# Tuning a nanobody against ribosomal protein bS16

This site poses a mixed chemical problem: leucines and isoleucines lie among lysines and glutamates, partly on helices and partly on loops. A binder has to cover greasy surface while accommodating nearby charges and backbone polar groups. The target is small ribosomal subunit protein bS16 from the Parcubacteria group, and the binder is a nanobody. All structures and effects on binding here come from computation, with no experimental measurement behind them.

Target sequence: MLIIRLQRVGRTNDPNYRLVVLDSKRAAKSGNFLEILGSYDPRKKRVALKNEQIKSWLLKGAQVSDTAHNLLVNAKIIESAKINVVKPPKKAAAAEAPKVT

Starting nanobody: QVQLVESGGGLVQAGGSLRLSCAASGSISIIDTMGWYRQAPGKQREVVATSDIYGNTDYADSVKGRFTISRDNDKNTVDLQMNNLKPEDTADYYCRASIRANPRYSLIYWGQGTQVTVSS

In silico complex, binder last:
């Protein structure tokens, strides 16, 4: 199972984070990851995210940890699915929602 | 990957009308929400109008009665008809789409923007 999560780096009194994607079968204690997706410095409030690479992993079905979720929502990369849409047929979207004009 | 392409911006006199169009192309699954945002110089980007897949719309108070959003789910387009334009409507207008990636999350895409200038 693929998961996107924050990985703490830096010194004990100077925490910095990397956003990474990893295979969840590998313990976080091993530190192994598949790709670095960005960085986060909470003291400077700096966020640097690889938008297209993050979207690519999400489209492949990667899960998102709670802390990474908040980061991605605040960065406007994702939002929670708000519309309860049954898996529509490829052409059925117009049948479910009338246009407003 | 998904691209949003806006068109229809330009220069218009106050009281005039413009119609903006946005087309989504690429590997598109379900578009949850499409909408228009705008950003005037020195200001933060703000929502103008949104349309969900069921046809529910929402408008900023400053544009209600003057702007109409319409969405075509077959063409994956959203249009903004802007009537009775005022100088304060001058801004860069951006298309935004929220496209379903999985049952829990949608990905947010933005267009490059189209400039609207309303002269008095």

Numbering is sequential along each chain, rather than by an antibody scheme. The starting model binds mainly through CDR3, whose residues 104 to 108 run alongside the target's loop from Lys76 to Ala81. Every substitution is in the nanobody, and each design is built on and compared with the incumbent, the best design so far.

## Ser98Arg and Tyr105Trp

This pair is predicted to be severely damaging. In the incumbent's CDR3, Ser98 hydrogen-bonds to target Glu79, while Tyr105 rests against target Val64, His69 and Ile78 and hydrogen-bonds to the histidine. Both replacements are larger and might crowd the interface, but the variant has no reliable pose in which to check this.

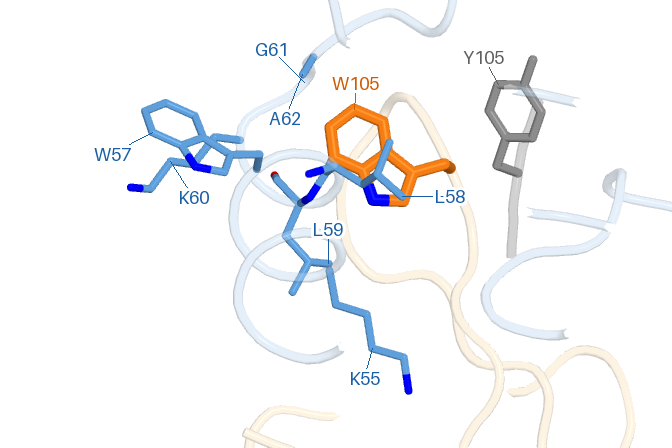
Tyr105Trp, overlaid on the earlier pose near target Lys55, Leu58 and Leu59, with the old side chain gray, the new orange and target residues blue. Each close-up shows one of several predicted models, with close polar atoms joined by dashes; the text counts only contacts that most of the models share.

## Asp32Gln, Arg100Ser and Tyr109Asp

Heavy damage is predicted, with no convincing complex. Asp32 in CDR1 only grazes target Ala81, but in CDR3, Arg100 lies against that alanine and Tyr109 against target Lys55. Aspartate could in principle pair with lysine, yet it gives up the ring's broad contact surface.

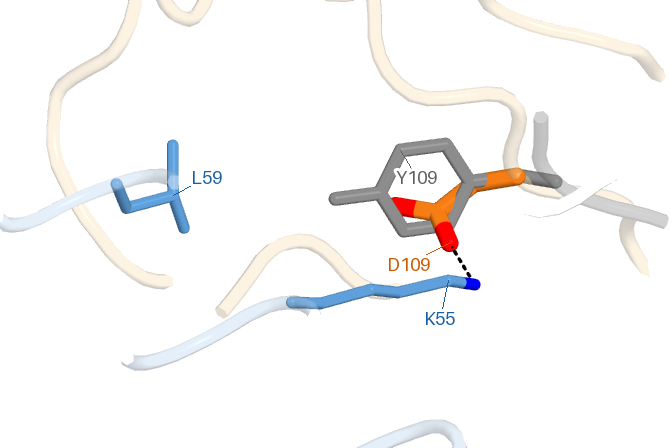
Tyr109Asp beside target Lys55 and Leu59.

## Asn102Asp, Ser106Thr and Leu107Phe

These CDR3 substitutions are also predicted to be very damaging. Asn102 is peripheral, whereas Ser106 forms a backbone hydrogen bond with target Glu79, and Leu107 sits against target Lys55, Leu58 and Leu59. Added bulk at these central positions may interfere, although no dependable pose emerges to show it.

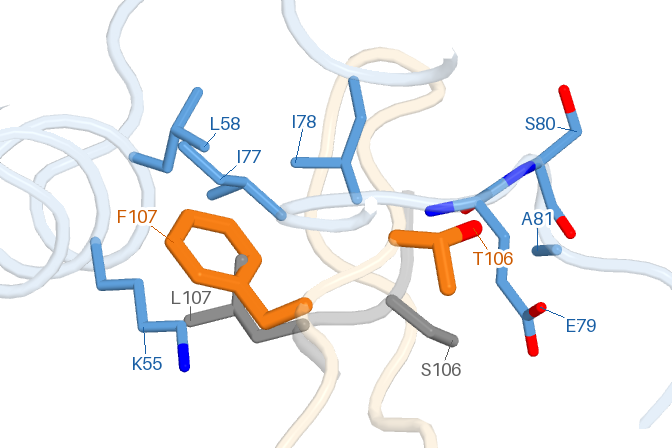
Leu107Phe and Ser106Thr overlaid on the earlier pose, near target Lys55, Leu58 and Glu79.

## Thr57Leu, Ser106Ala and Tyr109Trp

The combination is predicted to be damaging, though less drastically. Position 57 in CDR2 makes no lasting contact either way, and Ala106 keeps the backbone bond to target Glu79. Trp109 retains target Lys55, reaches Leu59 and hydrogen-bonds to Glu52, while Arg104 gains a backbone bond to target Ser80.

However, the pose shifts, Ser98 loses its bond to target Glu79, and Tyr105 no longer packs against target His69. Those losses may outweigh the gains.

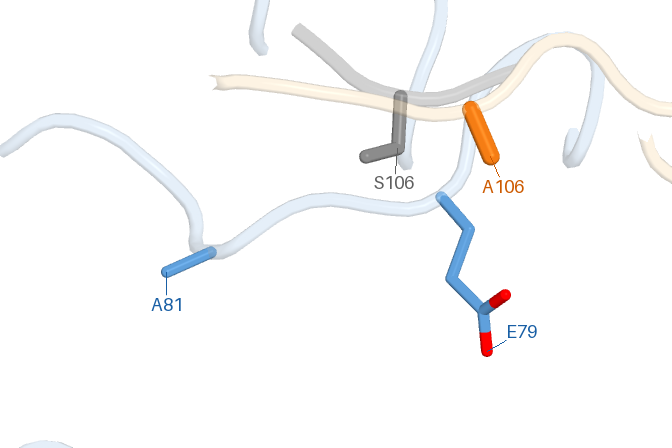
Ser106Ala beside target Glu79 and Ala81.

## Asp32Leu, Arg96Pro and Ser98Asp

The prediction is strongly damaging, and the complex cannot be placed with confidence. Asp32 has little contact to lose, but Arg96 and Ser98 both engage target Glu79, through a salt bridge and a hydrogen bond respectively. Proline removes the positive charge and aspartate adds a negative one, plausibly turning attraction into repulsion.

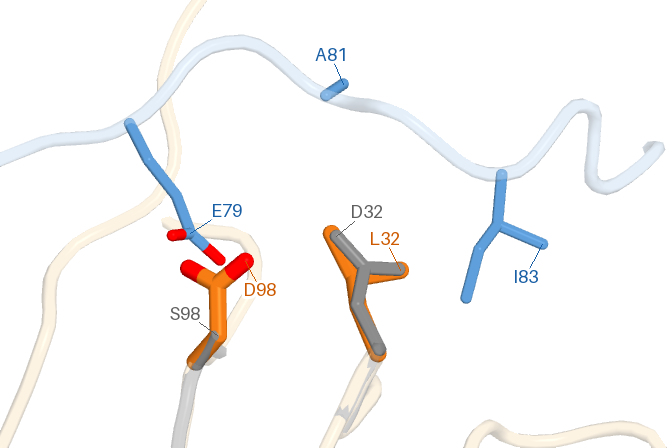
Asp32Leu and Ser98Asp overlaid on the earlier pose, near target Glu79, Ala81 and Ile83.

## Arg96Gly and Pro103Phe

Together these are predicted to be highly damaging. Glycine cannot form Arg96's salt bridge with target Glu79. Pro103 only brushes target Ala81, but its ring restricts the backbone, so both substitutions could loosen CDR3. Without a credible pose, that remains conjecture.

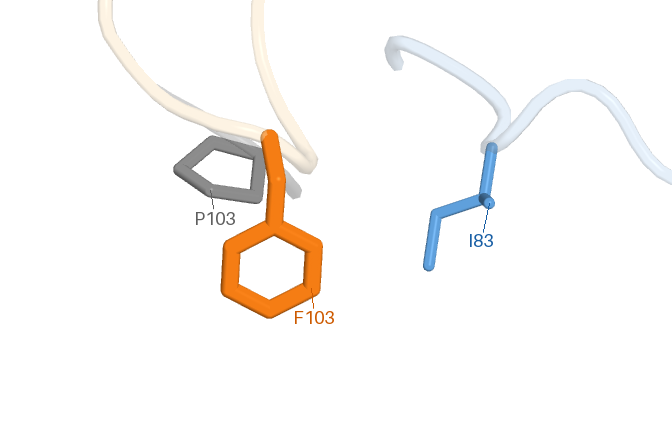
Pro103Phe near target Ile83.

## Tyr54Arg, Ser106Ile and Leu107Gly

This design is predicted to suffer severe damage and finds no trustworthy pose. Tyr54 in CDR2 scarcely reaches target Asn84, and position 106 binds through its backbone. The likeliest liability is Gly107, which has no side chain to cover target Leu58 and Leu59.

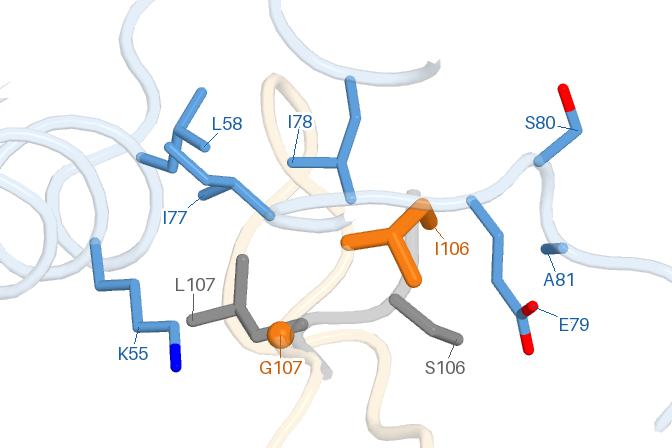
Ser106Ile and Leu107Gly overlaid on the earlier pose, near target Lys55, Leu58 and Glu79.

## Ser98Leu, Ile99Leu and Tyr105Ile

These three are predicted to be advantageous, and the design becomes the incumbent. Leu98 lies against target Glu79 in place of serine's hydrogen bond, and Leu99 reaches target Leu59, where isoleucine had no consistent contact. Ile105 keeps contact with target His69 and Ile78, giving up Val64 and the tyrosine's hydrogen bond.

The pose shifts, adding a backbone bond from Arg104 to target Ser80 and breaking Arg96's salt bridge. Nonpolar fit seems to compensate for the lost polar contacts, though no single substitution can take the credit.

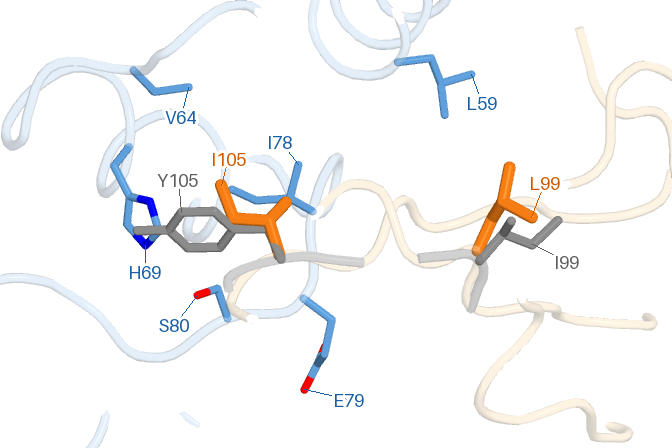
Tyr105Ile and Ile99Leu, with the old binder overlaid on the new pose, near target Leu59, His69 and Ile78.

## Met34Trp and Ser106Arg

This pair is predicted to be tolerated, with essentially no change, so the incumbent stays. Position 34 in CDR1 has no steady target contact as either residue. Arg106 keeps serine's backbone bond to target Glu79 without forming a salt bridge. Elsewhere, nanobody Gln1 meets target Glu52 while Leu99 leaves target Leu59.

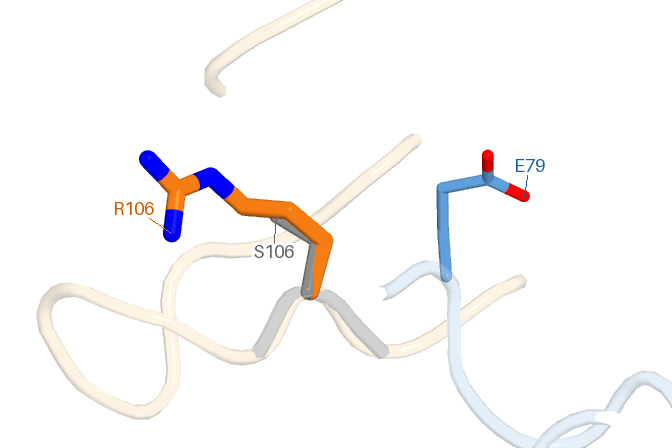
Ser106Arg beside target Glu79.

## Leu107Phe and Ile108Thr

Here the predicted effect is damaging. Phe107 touches the same target residues as leucine, which directs suspicion to position 108. Ile108 nestles against target Lys76, Ile77, Ile78 and Glu79, and its backbone hydrogen-bonds to Lys55 and Ile77. The smaller, polar threonine exchanges all this for a hydrogen bond to Glu79.

Leu98 also loses target Glu79. A restored Arg96 salt bridge and contacts from Gln1 and Tyr109 to target Glu52 evidently do not compensate.

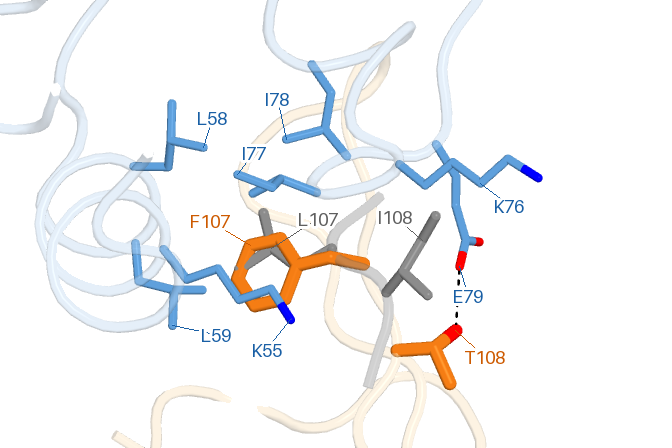
Leu107Phe and Ile108Thr among target Lys55, Leu58, Leu59 and Lys76 to Glu79.

## Arg104Thr and Ser106Arg

The pair is predicted to be advantageous and is carried forward in the new incumbent. Thr104 keeps the backbone bond to target Ser80, and Arg106 the one to target Glu79, so the contacts do not explain the gain. Ser106Arg was neutral alongside Met34Trp, which hints that the threonine matters, but neither is tested alone.

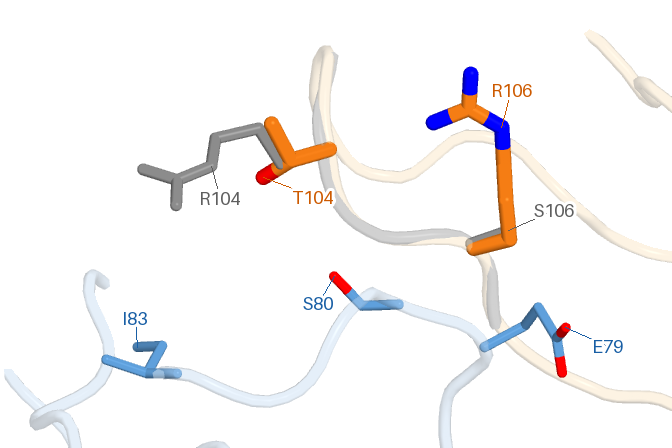
Ser106Arg and Arg104Thr near target Glu79, Ser80 and Ile83.

## Leu98Met, Ala101Lys and Ile105Val

Major damage is predicted for this set, which has no reliable pose. Methionine is more flexible than the leucine lying against target Glu79, and valine offers target His69 and Ile78 less surface than isoleucine. Lys101 brings charge where alanine skims target Leu58 and Leu59. Any of these could contribute.

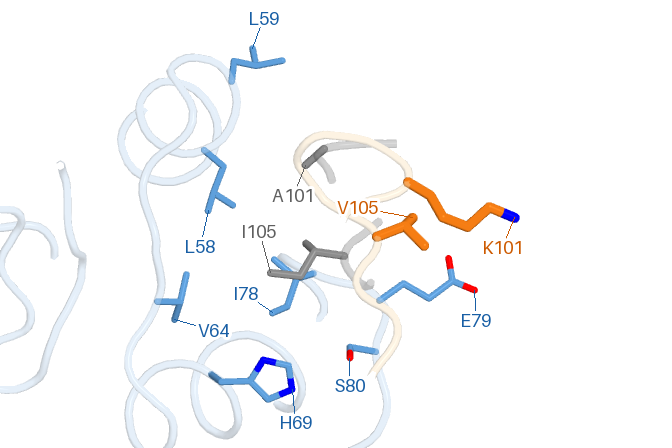
Ile105Val and Ala101Lys near target Leu58, Leu59, His69 and Ile78.

## Arg106Gln, Leu107Ile and Ile108Tyr

These neighboring substitutions are predicted to be very damaging, and the model cannot settle on a complex. Glutamine could still offer target Glu79 a backbone bond. However, isoleucine branches earlier than the leucine facing target Leu58 and Leu59, and tyrosine may be too large for Ile108's place against target Ile77 and Ile78.

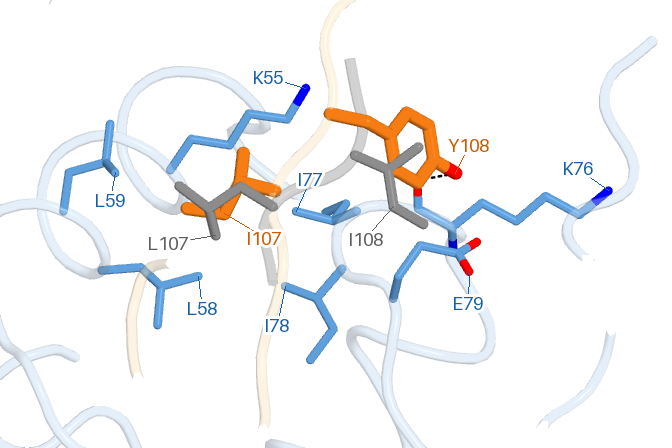
Ile108Tyr and Leu107Ile among target Leu58, Leu59, Ile77 and Ile78.

## Arg106Tyr and Leu107Val

This pair, too, is predicted to be severely damaging. Valine may fall short of target Lys55, Leu58 and Leu59, which leucine reaches. Tyrosine might instead disturb the backbone pairing with target Glu79, and with no dependable pose the two explanations cannot be separated.

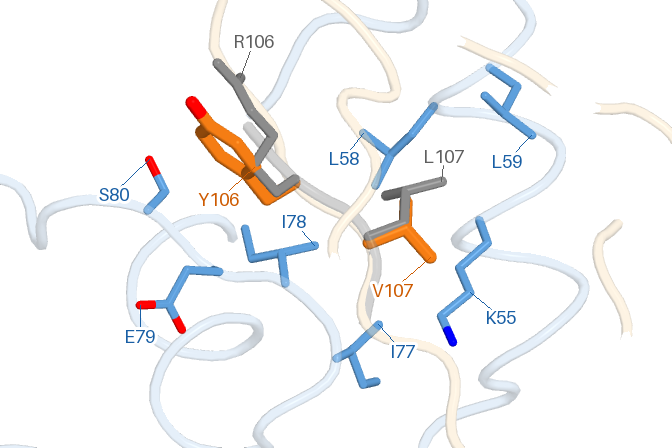
Arg106Tyr and Leu107Val overlaid on the earlier pose, near target Lys55, Leu58 and Glu79.

## Arg106Leu and Ile108Glu

The design is predicted to be badly damaged. Leu106 keeps its backbone bond to target Glu79 and adds contact with Ala81. Glu108 retains the backbone bond to target Lys55, but loses isoleucine's packing and the bond to Ile77, and places a negative charge near Glu79.

That mismatch is the probable cause. The shifted pose restores Arg96's salt bridge and brings Leu107 against target Ile78, without rescuing the design.

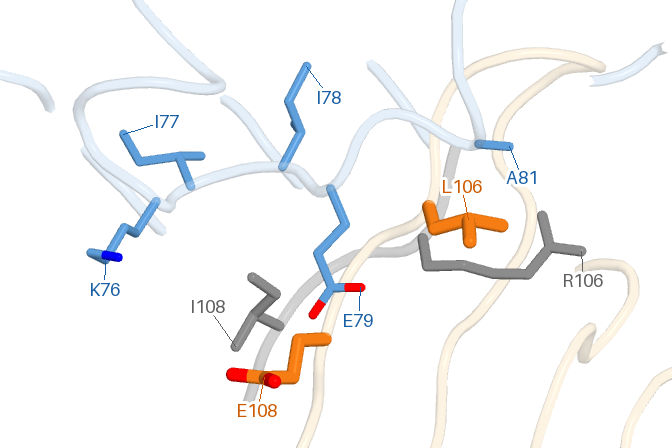
Ile108Glu and Arg106Leu beside target Lys76 to Glu79 and Ala81.

## Ser29Asn, Ile108Pro and Tyr109Asp

The predicted outcome is strongly damaging, with no credible pose. Ser29 in CDR1 hardly touches target Leu59. Proline lacks a backbone NH, so it probably disrupts position 108's pairing with target Ile77, while Asp109 removes the ring lying against target Lys55.

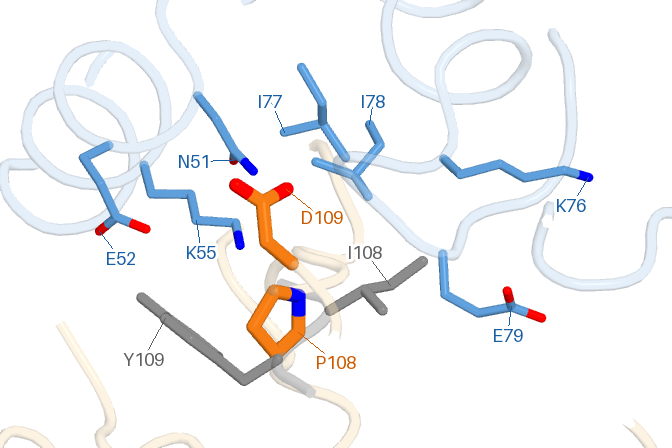
Ile108Pro and Tyr109Asp overlaid on the earlier pose, near target Glu52, Lys55 and Ile77.

## Thr104Ser, Arg106Ala and Tyr109Glu

These are predicted to be highly damaging, leaving the pose uncertain. Serine and alanine could in principle preserve the backbone bonds to target Ser80 and Glu79. Suspicion falls on Glu109, which sacrifices tyrosine's packing against target Lys55 and might be repelled by the target's nearby Glu52.

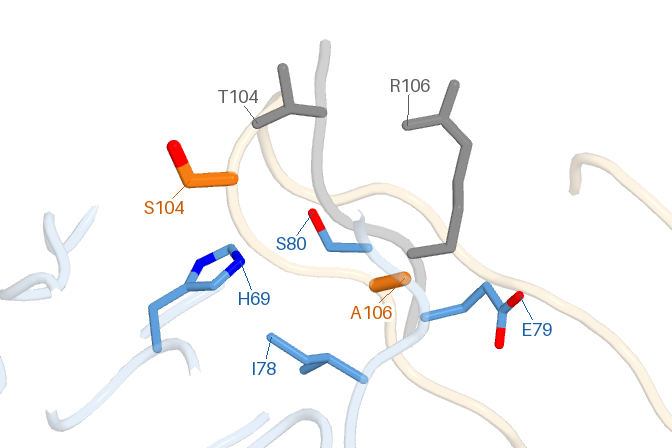
Arg106Ala and Thr104Ser overlaid on the earlier pose, near target His69, Glu79 and Ser80.

## What this target wants from a binder

The best design carries Ser98Leu, Ile99Leu, Arg104Thr, Tyr105Ile and Ser106Arg. It is predicted to bind far better than the start, although its modelled interface is only moderately confident.

Final nanobody: QVQLVESGGGLVQAGGSLRLSCAASGSISIIDTMGWYRQAPGKQREVVATSDIYGNTDYADSVKGRFTISRDNDKNTVDLQMNNLKPEDTADYYCRALLRANPTIRLIYWGQGTQVTVSS

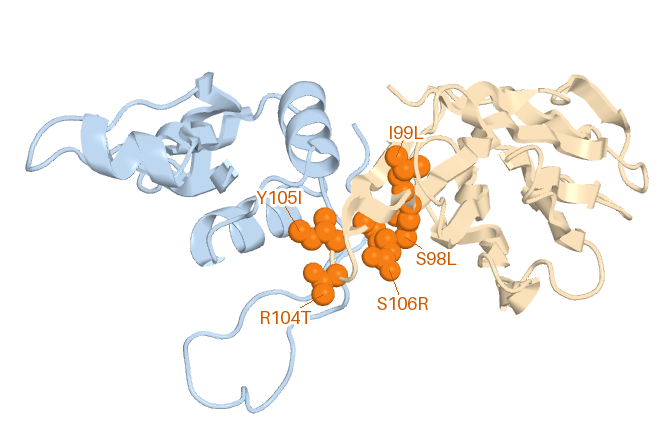
The final complex, with the target pale blue, the nanobody pale orange and side chains that differ from the start as orange spheres.

The predictions favor a CDR3 whose backbone hydrogen-bonds to the target loop, with nanobody positions 104, 106 and 108 meeting target Ser80, Glu79 and Ile77. Threonine at 104 and arginine at 106 are the preferred pair, though several side chains preserve the bond at 106.

Around this backbone, the models favor nonpolar packing: Leu98 against target Glu79, Ile105 against target His69 and Ile78, Leu107 against the target helix at Lys55, Leu58 and Leu59, and Ile108 against target Lys76 to Glu79. Tyr109 adds an aromatic ring against target Lys55. Arg96's salt bridge appears dispensable.

The predictions argue against acidic residues at nanobody positions 98, 108 and 109, against shrinking Leu107, and against polar, aromatic or proline replacements for Ile108. Since every design combines substitutions, these preferences are inferences rather than isolated effects.